# Editing an antibody Fv against a PTS EIIA type-4 domain-containing protein

The target was a PTS EIIA type-4 domain-containing protein from Bacillaceae.

Target sequence: MINILVVTHGKMAEGIIHSAKMFTSEADNVEFLCLMEDMGQDELSDLMNEKMKGLSNEEQFLIFCDIIGGTPFKISSKFSFNNDNVSVFYGVNLPILVHAILTRDGKCLSSLTSELVEVSHDSLGLSDI

Starting Fv, with heavy (HC) and light (LC) chains each numbered sequentially: VH: EVQLVESGGGLVQPGRSLRLSCTASGFTFSDYDMSWVRQAPGKGLEWVAEIKKNPDKTHTEYAESVKGRFTISRDDSKSIVYLQMNSLRTEDTALYYCTRAVSEFLTEIPVYVSYMDVWGKGTTVTVSS VL: DIQMTQSPSSVSASVGDRVTITCRASQSVGILLNWYQQKPGKAPKLLIYAASYLQSGVPSRFSGSGSGTDFTLTISSLQPEDFASYFCQQEVLTPLTFGGGTKVEME

Here is the predicted structure of the unmutated complex.
């Protein structure tokens, strides 16, 4: 099973998960961390360790971040670098998060992340209607 | 004029200590991350340490080769960054540069980037018997 | 740690030549890669950030390209002031790491 952790600047992570729950009753193992203005990198790193505590070889984490190069992304990337069971997806939006929640069952991390990259091309656009 | 001026280098025996200082001028010091980068004679560049700007409470990072021996600190009221170097080894012999790092959200693409835009002239540390 | 491998380690060139320097990362760094120039006896100077964006005041003969693991710095027509060493640097993970450098020398 793939665990989902959403890590963003400010309360975006909490809000996007709240919105995602409007589209699915399945929200087990979907958690968030919000980098607040008064929070340092060490504090965020410690909180991430707590969320990923007890990680086994069979436990996988998909971490969603907001901005590539930002602090949530860089801290999450350290976990991914040190652990093949962790992947980082940046630029999260509601359709991509909902897609991940609904389709993660029965997939490995590499399969799900490849799908998310493909689907992401359809998740943002200017309406022509 | 933006400037970084290092001082405190010298010749010391292995096992001794030195404290490097870097005095900043021409910019709002507390708004920037600061780093130390060293270059052994005839060699390439090696990142040594960084210290984040306020509000990242005492967040520091170190190269593995210096962790536990070197301490970076800053005094924002004096616009100075320090490198305390304990238990010096011959392989610490280098020219030590102070650097200012910029982190910014690019306007061309939605990416936070970081780079060292201002470098001091360096201060030489020689560790030999 | 992310290892950065530059090639060549040195190149001999003449004024007017096209010079290409490559940098390879041991794992993907996206576009989070910078290039620095260091003239003999001087501190490094930022040339390029985010793989391809020129720092203010850098001549347009310099260009950067690449993403992921493979990056290139190109000098389209070498000038006398371009004889220097060039370093790539990833800014994704600490420890931040530099390539070993490429020395561009007069032939």
């Amino acid at each position: 099973m793939i665990n989902i952790l959403v890590v963003t600047h400010g309360k975006m992570a909490e809000g996007i998960i709240h919105s995602a729950k409007m589209f699915t009753s399945e929200a087990d193992n979907v958690e968030f961390l919000c980098l607040m203005e008064d929070m340092g990198q060490d504090e965020l790193s410690d909180l991430m360790n707590e969320k990923m505590k007890g990680l086994s070889n069979e436990e996988q984490f998909l971490i969603f971040c907001d901005i590539i190069g930002g602090t949530p992304f860089k801290i999450s990337s350290k976990f991914s670098f040190n652990n093949d069971n962790v992947s980082v997806f940046y630029g999260v939006n509601l359709p991509i998060l909902v897609h991940a929640i609904l389709t993660r069952d029965g997939k490995c991390l590499s399969s799900l992340t490849s799908e998310l990259v493909e689907v992401s091309h359809d998740s943002l656009g200017l309406s022509d209607i | 004029e933006v400037q970084l001026v290092e001082s405190g280098g010298g010749l010391v025996q292995p096992g001794r200590s030195l404290r490097l200082s870097c005095t900043a001028s021409g910019f709002t010091f507390s708004d920037y991350d600061m780093s130390w980068v060293r270059q052994a004679p005839g060699k390439g560049l090696e990142w040594v340490a960084e210290i984040k700007k306020n509000p990242d409470k005492t967040h520091t990072e170190y190269a593995e080769s210096v962790k536990g021996r070197f301490t970076i600190s800053r005094d924002d009221s004096k616009s100075i960054v320090y490198l305390q170097m304990n238990s010096l080894r011959t392989e610490d012999t280098a020219l030590y540069y102070c650097t200012r790092a910029v982190s910014e959200f690019l306007t061309e693409i939605p990416v936070y980037v970081s780079y060292m835009d201002v470098w001091g002239k360096g201060t030489t540390v020689t560790v030999s018997s | 740690d992310i290892q950065m491998t530059q090639s060549p380690s040195s190149v001999s060139a003449s004024v007017g030549d096209r010079v290409t320097i490559t940098c390879r990362a041991s794992q993907s760094v996206g576009i989070l890669l910078n290039w620095y120039q260091q003239k003999p006896g001087k501190a490094p100077k930022l040339l390029i950030y985010a793989a391809s964006y020129l720092q203010s005041g850098v001549p347009s003969r310099f260009s950067g390209s690449g993403s992921g693991t493979d990056f290139t710095l190109t000098i389209s027509s070498l000038q006398p002031e371009d004889f220097a060493s060039y370093f790539c640097q990833q800014e994704v993970l600490t420890p931040l790491t530099f390539g070993g450098g490429t020395k561009v020398e007069m032939e």

Every structure and effect reported here was predicted by computation rather than measured.

## 1. HC Phe105 and LC Thr94

The first variant put tyrosine in place of HC Phe105, which lay against target Ile67, and isoleucine in place of LC Thr94, which hydrogen-bonded to target Lys78. Predicted affinity fell relative to the starting design, the current lead. The complex could not be modelled reliably, so contacts offered no explanation.

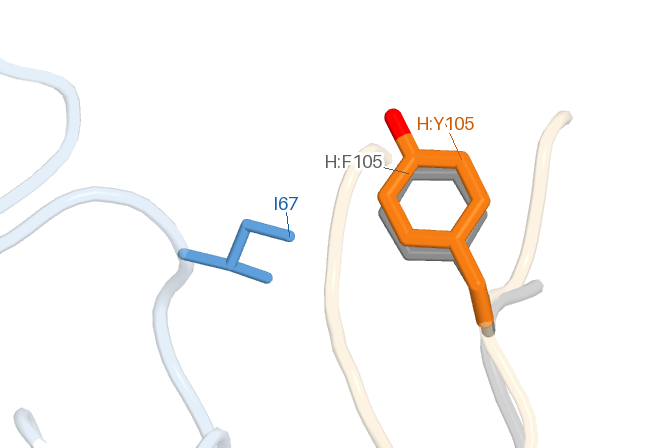
Tyrosine in place of HC Phe105 near target Ile67, with the old side chain gray, the new one orange and target residues blue. Here and below, any dashes link polar atoms that lie close in one sampled model; only those that persist from model to model count as bonds in the text.

## 2. HC Pro55

Glycine went in place of HC Pro55, which grazed target Glu37. The edit was computed to be unfavorable, and the binding geometry became uncertain. Losing proline's backbone constraint may have loosened CDR-H2.

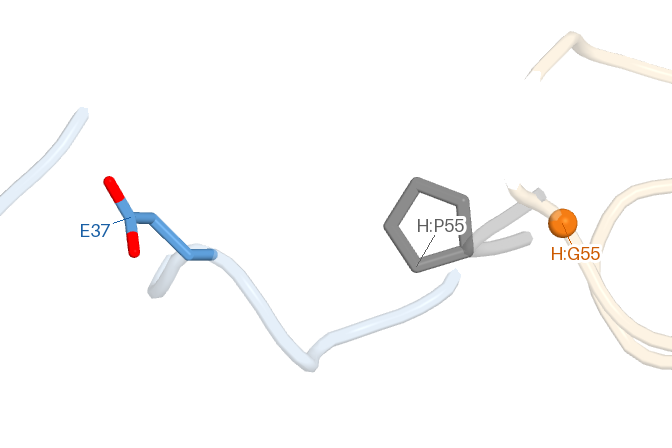
Glycine in place of HC Pro55, with target Glu37.

## 3. LC Leu32 and LC Leu93

This variant had histidine in place of LC Leu32, which brushed target Gly69 and Phe73, and aspartate in place of LC Leu93, which rested on target Ser77, Lys78 and Phe81. Predicted affinity was lower, and no dependable arrangement emerged. A charge beside the target's Phe81 ring could have been costly, though neither edit was isolated.

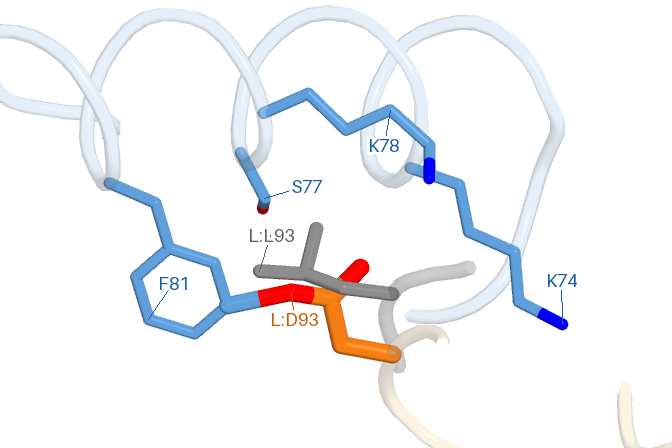
Aspartate in place of LC Leu93, with target Lys74, Ser77, Lys78 and Phe81.

## 4. HC Asp56 and HC Tyr112

Serine went in place of HC Asp56, which skimmed target Met39, Gly40 and Gln41, and glutamine in place of HC Tyr112. The tyrosine had covered target Gly69 and Gly70 and made a backbone-to-backbone hydrogen bond with target Ile68.

Predicted affinity was essentially unchanged, and neither edit was kept. The serine had no stable partner, while the glutamine preserved the tyrosine's contacts, suggesting that these did not need an aromatic ring.

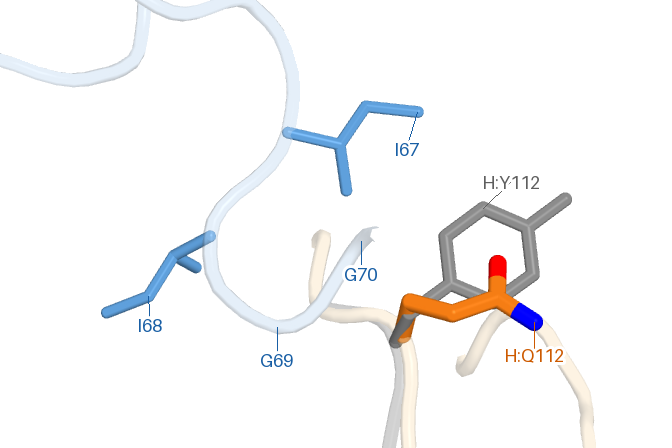
Glutamine in place of HC Tyr112, beside target Ile67 to Gly70.

## 5. HC Tyr112

Leucine was tried in place of HC Tyr112, against the target's Ile68 to Gly70 loop. The result was a predicted loss. No trustworthy geometry was available, but a purely aliphatic side chain may have suited the loop's polar backbone less than tyrosine or glutamine did.

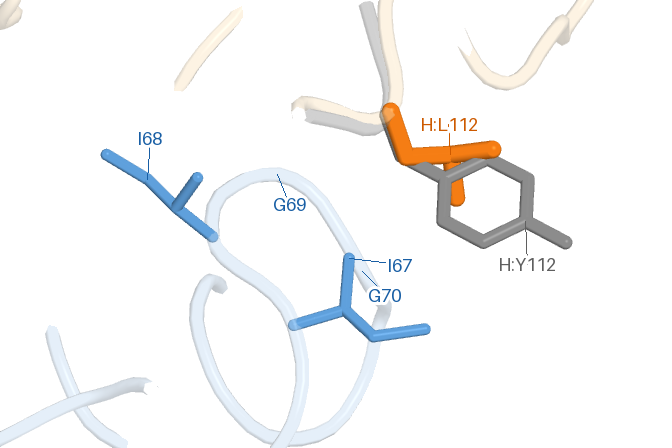
Leucine in place of HC Tyr112, beside target Ile67 to Gly70.

## 6. LC Val92 and LC Leu93

The edits were threonine in place of LC Val92, marginally in contact with target Lys74, and histidine in place of LC Leu93, which sat on target Ser77, Lys78 and Phe81. Together they were computed to be unfavorable. The new residues could not be placed with confidence, although making adjacent hydrophobic positions more polar was a plausible cause.

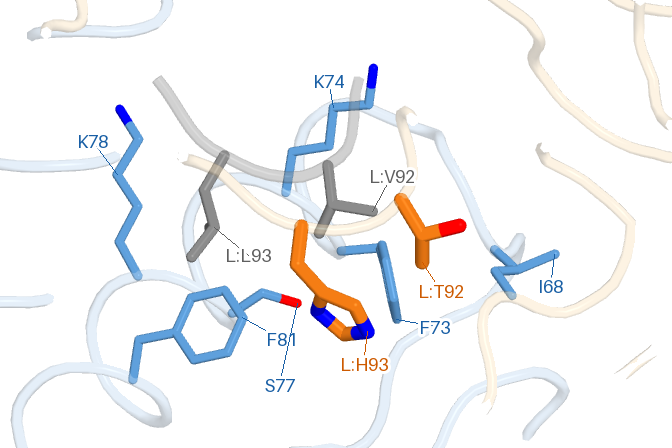
Threonine in place of LC Val92 and histidine in place of LC Leu93, with target Phe73, Lys74, Ser77, Lys78 and Phe81.

## 7. LC Gly30

Isoleucine went in place of LC Gly30, a CDR-L1 residue with no consistent target contact. Predicted affinity rose sharply, and this variant became the current lead.

The isoleucine nestled against target Ile68, Phe73 and Tyr90. Glycine had no side chain to offer this hydrophobic patch, so the gain probably came from burying aliphatic and aromatic surface, without any established contact at the position being given up.

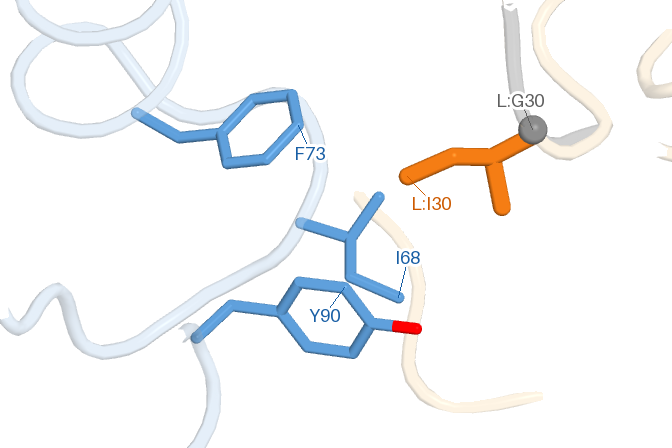
Isoleucine in place of LC Gly30, with target Ile68, Phe73 and Tyr90.

## 8. HC Pro55 and LC Leu93

This variant combined valine in place of HC Pro55, just within reach of target Glu37, with tyrosine in place of LC Leu93, on target Ser77, Lys78 and Phe81. Predicted affinity was lower than the current lead's.

Both positions kept their partners, but CDR-H2 contacts shifted. HC Asp56 met target Asp38, and HC Lys57 formed a salt bridge with target Glu43. HC His59 moved onto target Gly40, losing its packing with Gln41 and Asp42 and its hydrogen bond to Asp42. This may have been a poor exchange, and either edit could have caused it.

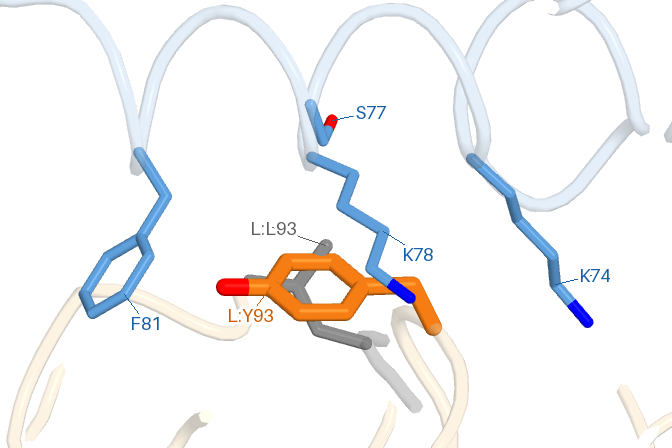
Tyrosine in place of LC Leu93, with target Lys74, Ser77, Lys78 and Phe81.

## 9. HC Tyr112 and LC Thr94

Threonine went in place of HC Tyr112, on the target's Ile68 to Gly70 loop, and isoleucine in place of LC Thr94, a hydrogen-bond partner of target Lys78. Predicted affinity held roughly level, and the current lead stayed.

The threonine retained the loop contacts. The isoleucine made no lasting contact, and the salt bridge from HC Glu61 to target Lys78 disappeared. Polar bonds to that lysine may have contributed little, unless the threonine offset their loss.

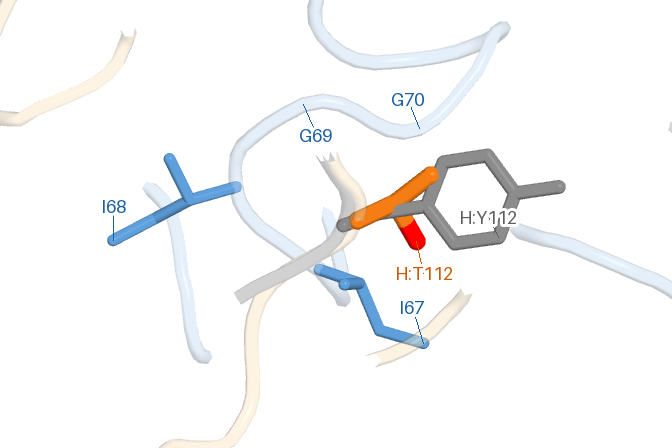
Threonine in place of HC Tyr112, beside target Ile67 to Gly70.

## 10. HC Ile109

Threonine was placed in CDR-H3 in place of HC Ile109, which had no regular target partner. Predicted affinity hardly moved, and the edit was dropped. The threonine likewise failed to engage the target, which probably explained the tolerance. LC Ile30 lost its contact with target Tyr90 at no evident cost.

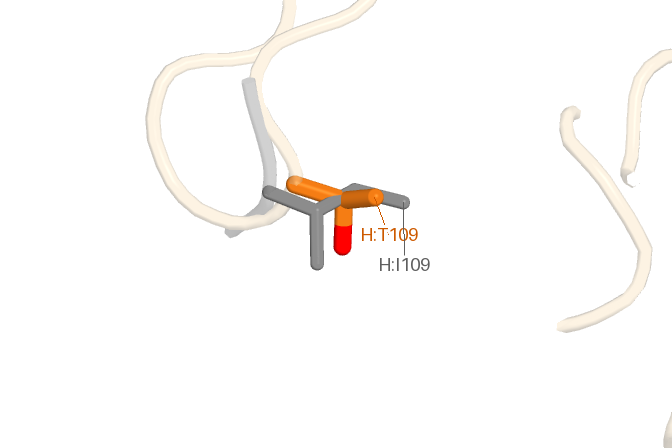
Threonine in place of HC Ile109, with no target residue near enough to draw.

## 11. LC Leu93 and LC Thr94

The variant carried threonine in place of LC Leu93, which covered target Ser77, Lys78 and Phe81, and glutamate in place of LC Thr94, which hydrogen-bonded to that lysine. A predicted loss followed.

The threonine only grazed target Lys74 and Lys78. The glutamate brushed target Gln41 and Lys78 without forming a salt bridge, despite its complementary charge. Lost hydrophobic packing was a likely contributor, though the edits could not be separated.

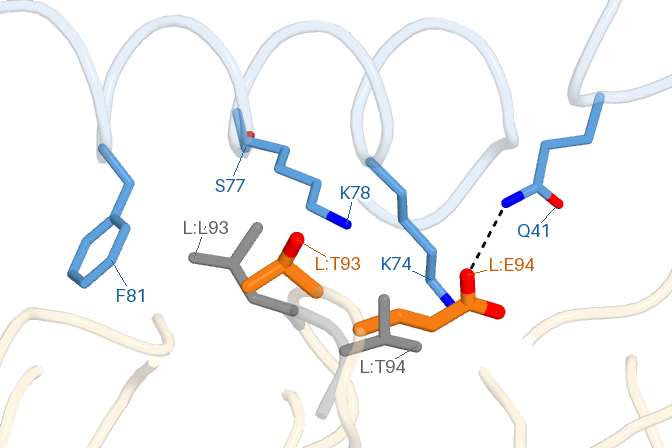
Threonine in place of LC Leu93 and glutamate in place of LC Thr94, with target Gln41, Lys74, Ser77, Lys78 and Phe81.

## 12. LC Leu93

Histidine in place of LC Leu93, over target Ser77, Lys78 and Phe81, was now tried alone. Predicted affinity fell.

The histidine reached the same residues, and LC Thr94 gained a backbone hydrogen bond to target Lys78. However, LC Val92 came off target Phe73, and HC Glu61 lost its salt bridge to target Lys78 and sat near the like-charged Asp42. The flat, polar ring apparently fitted this helix less well than leucine and disturbed neighboring contacts.

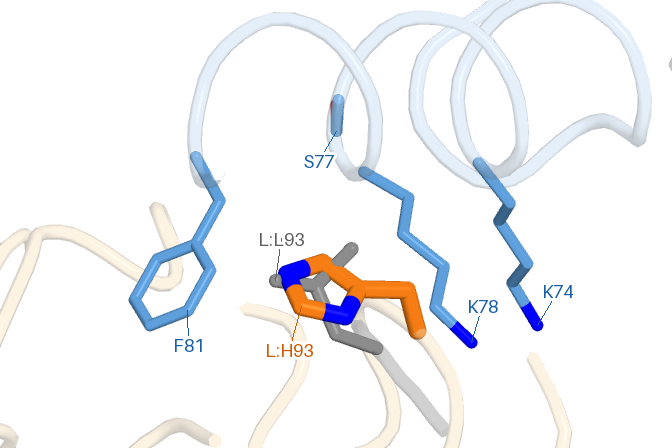
Histidine in place of LC Leu93, with target Lys74, Ser77, Lys78 and Phe81.

## 13. HC Tyr112 and LC Glu91

Histidine went in place of HC Tyr112, on target Ile68 to Gly70, and tryptophan in place of LC Glu91, which held target Lys74 through a salt bridge and a backbone hydrogen bond. The pair was computed to be unfavorable.

The histidine maintained the loop contacts, whereas the tryptophan scarcely reached target Lys74, which hydrogen-bonded to HC Ser114 instead. A neutral hydroxyl may have been a poor substitute for the carboxylate, though a cost from histidine could not be excluded.

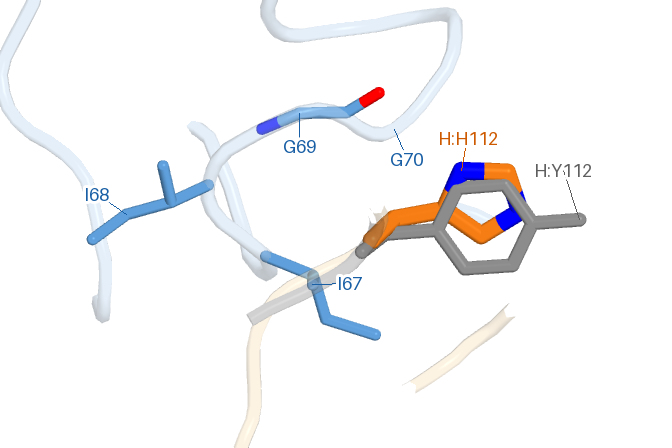
Histidine in place of HC Tyr112, beside target Ile67 to Gly70.

## 14. HC Tyr112

The sole edit was asparagine in place of HC Tyr112, against target Ile68 to Gly70. It was computed to be about neutral and was not adopted. Asparagine kept the existing contacts and added a hydrogen bond to the backbone of target Gly69, which perhaps only repaid the cost of displacing water.

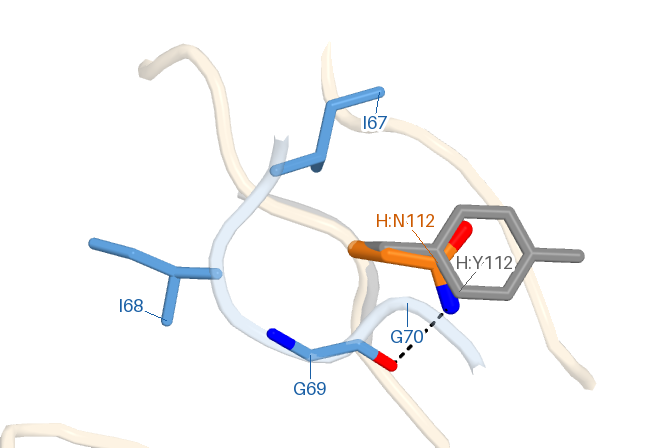
Asparagine in place of HC Tyr112, beside target Ile67 to Gly70.

## 15. HC Phe105 and HC Tyr112

This variant put leucine in place of HC Phe105, which leaned on target Ile67, and glutamine in place of HC Tyr112, which engaged target Ile68 to Gly70. Predicted affinity was higher, and both edits joined LC Ile30 in the current lead.

Each new residue kept its predecessor's partners, so the contacts did not explain the gain. Glutamine had appeared in the neutral variant 4, hinting at a better fit for leucine, but the backgrounds differed and neither edit was tested alone.

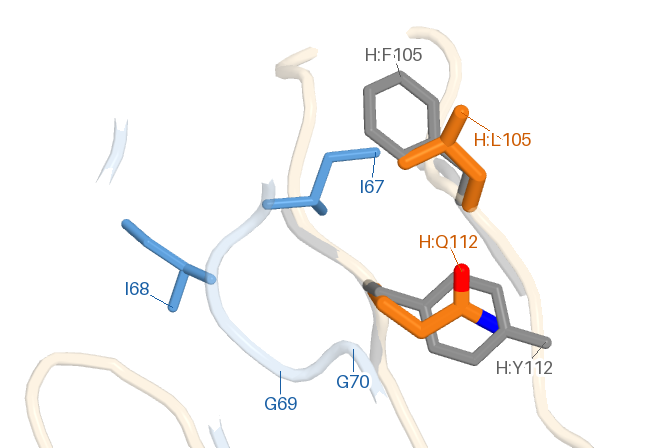
Leucine in place of HC Phe105 and glutamine in place of HC Tyr112, beside target Ile67 to Gly70.

## 16. HC Gln112 and LC Val92

Isoleucine went in place of HC Gln112, on target Ile68 to Gly70, and phenylalanine in place of LC Val92, which rested against target Phe73. Predicted affinity fell.

Both kept the old contacts, with the isoleucine adding target Ile67 and the phenylalanine target Ser77. Meanwhile, LC Ile30 parted from target Tyr90 and LC Leu32 from target Ile68. The bulkier ring may have displaced CDR-L1, or isoleucine may have shared leucine's drawback in variant 5.

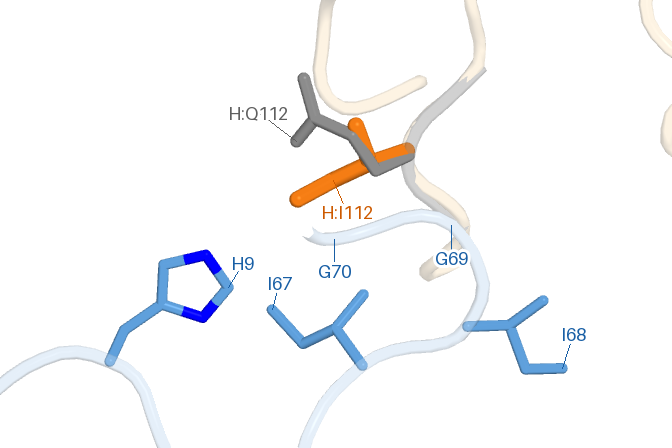
Isoleucine in place of HC Gln112, with target His9 and Ile67 to Gly70.

## The resulting design and what the predictions favored

Variant 15 was best overall, carrying LC Ile30, HC Leu105 and HC Gln112. Its predicted affinity was far higher than the starting design's, and its interface was modelled with moderate confidence.

Final sequence: VH: EVQLVESGGGLVQPGRSLRLSCTASGFTFSDYDMSWVRQAPGKGLEWVAEIKKNPDKTHTEYAESVKGRFTISRDDSKSIVYLQMNSLRTEDTALYYCTRAVSELLTEIPVQVSYMDVWGKGTTVTVSS VL: DIQMTQSPSSVSASVGDRVTITCRASQSVIILLNWYQQKPGKAPKLLIYAASYLQSGVPSRFSGSGSGTDFTLTISSLQPEDFASYFCQQEVLTPLTFGGGTKVEME

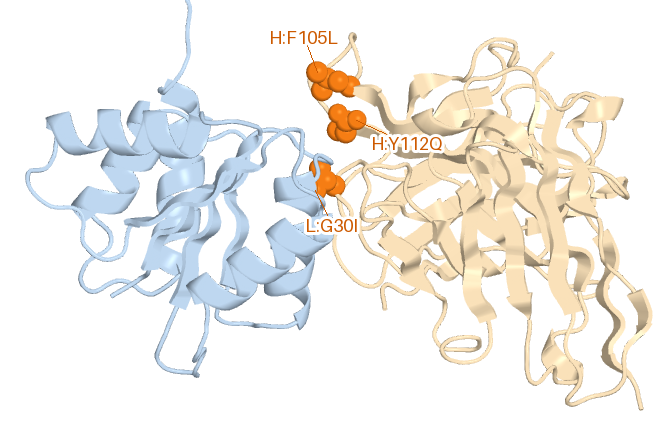
The whole final complex, with the target pale blue, the binder pale orange and side chains that differ from the start as orange spheres.

The predictions most clearly favored aliphatic side chains on the target's hydrophobic patches: LC Ile30 against Ile68, Phe73 and Tyr90, and LC Leu93 against Ser77, Lys78 and Phe81. Paired edits gave weaker support to HC Leu105 on target Ile67, a compact LC Val92 on target Phe73, an acidic LC Glu91 facing target Lys74, and preserving the hydrogen bond from HC His59 to target Asp42. HC position 112 bonded through its backbone and accepted tyrosine, glutamine, asparagine or threonine.

The predictions argued against an aliphatic residue at HC 112, glycine at HC 55, and polar, charged or aromatic replacements for LC Leu93. They favored covering unused hydrophobic surface while leaving neighboring contacts intact.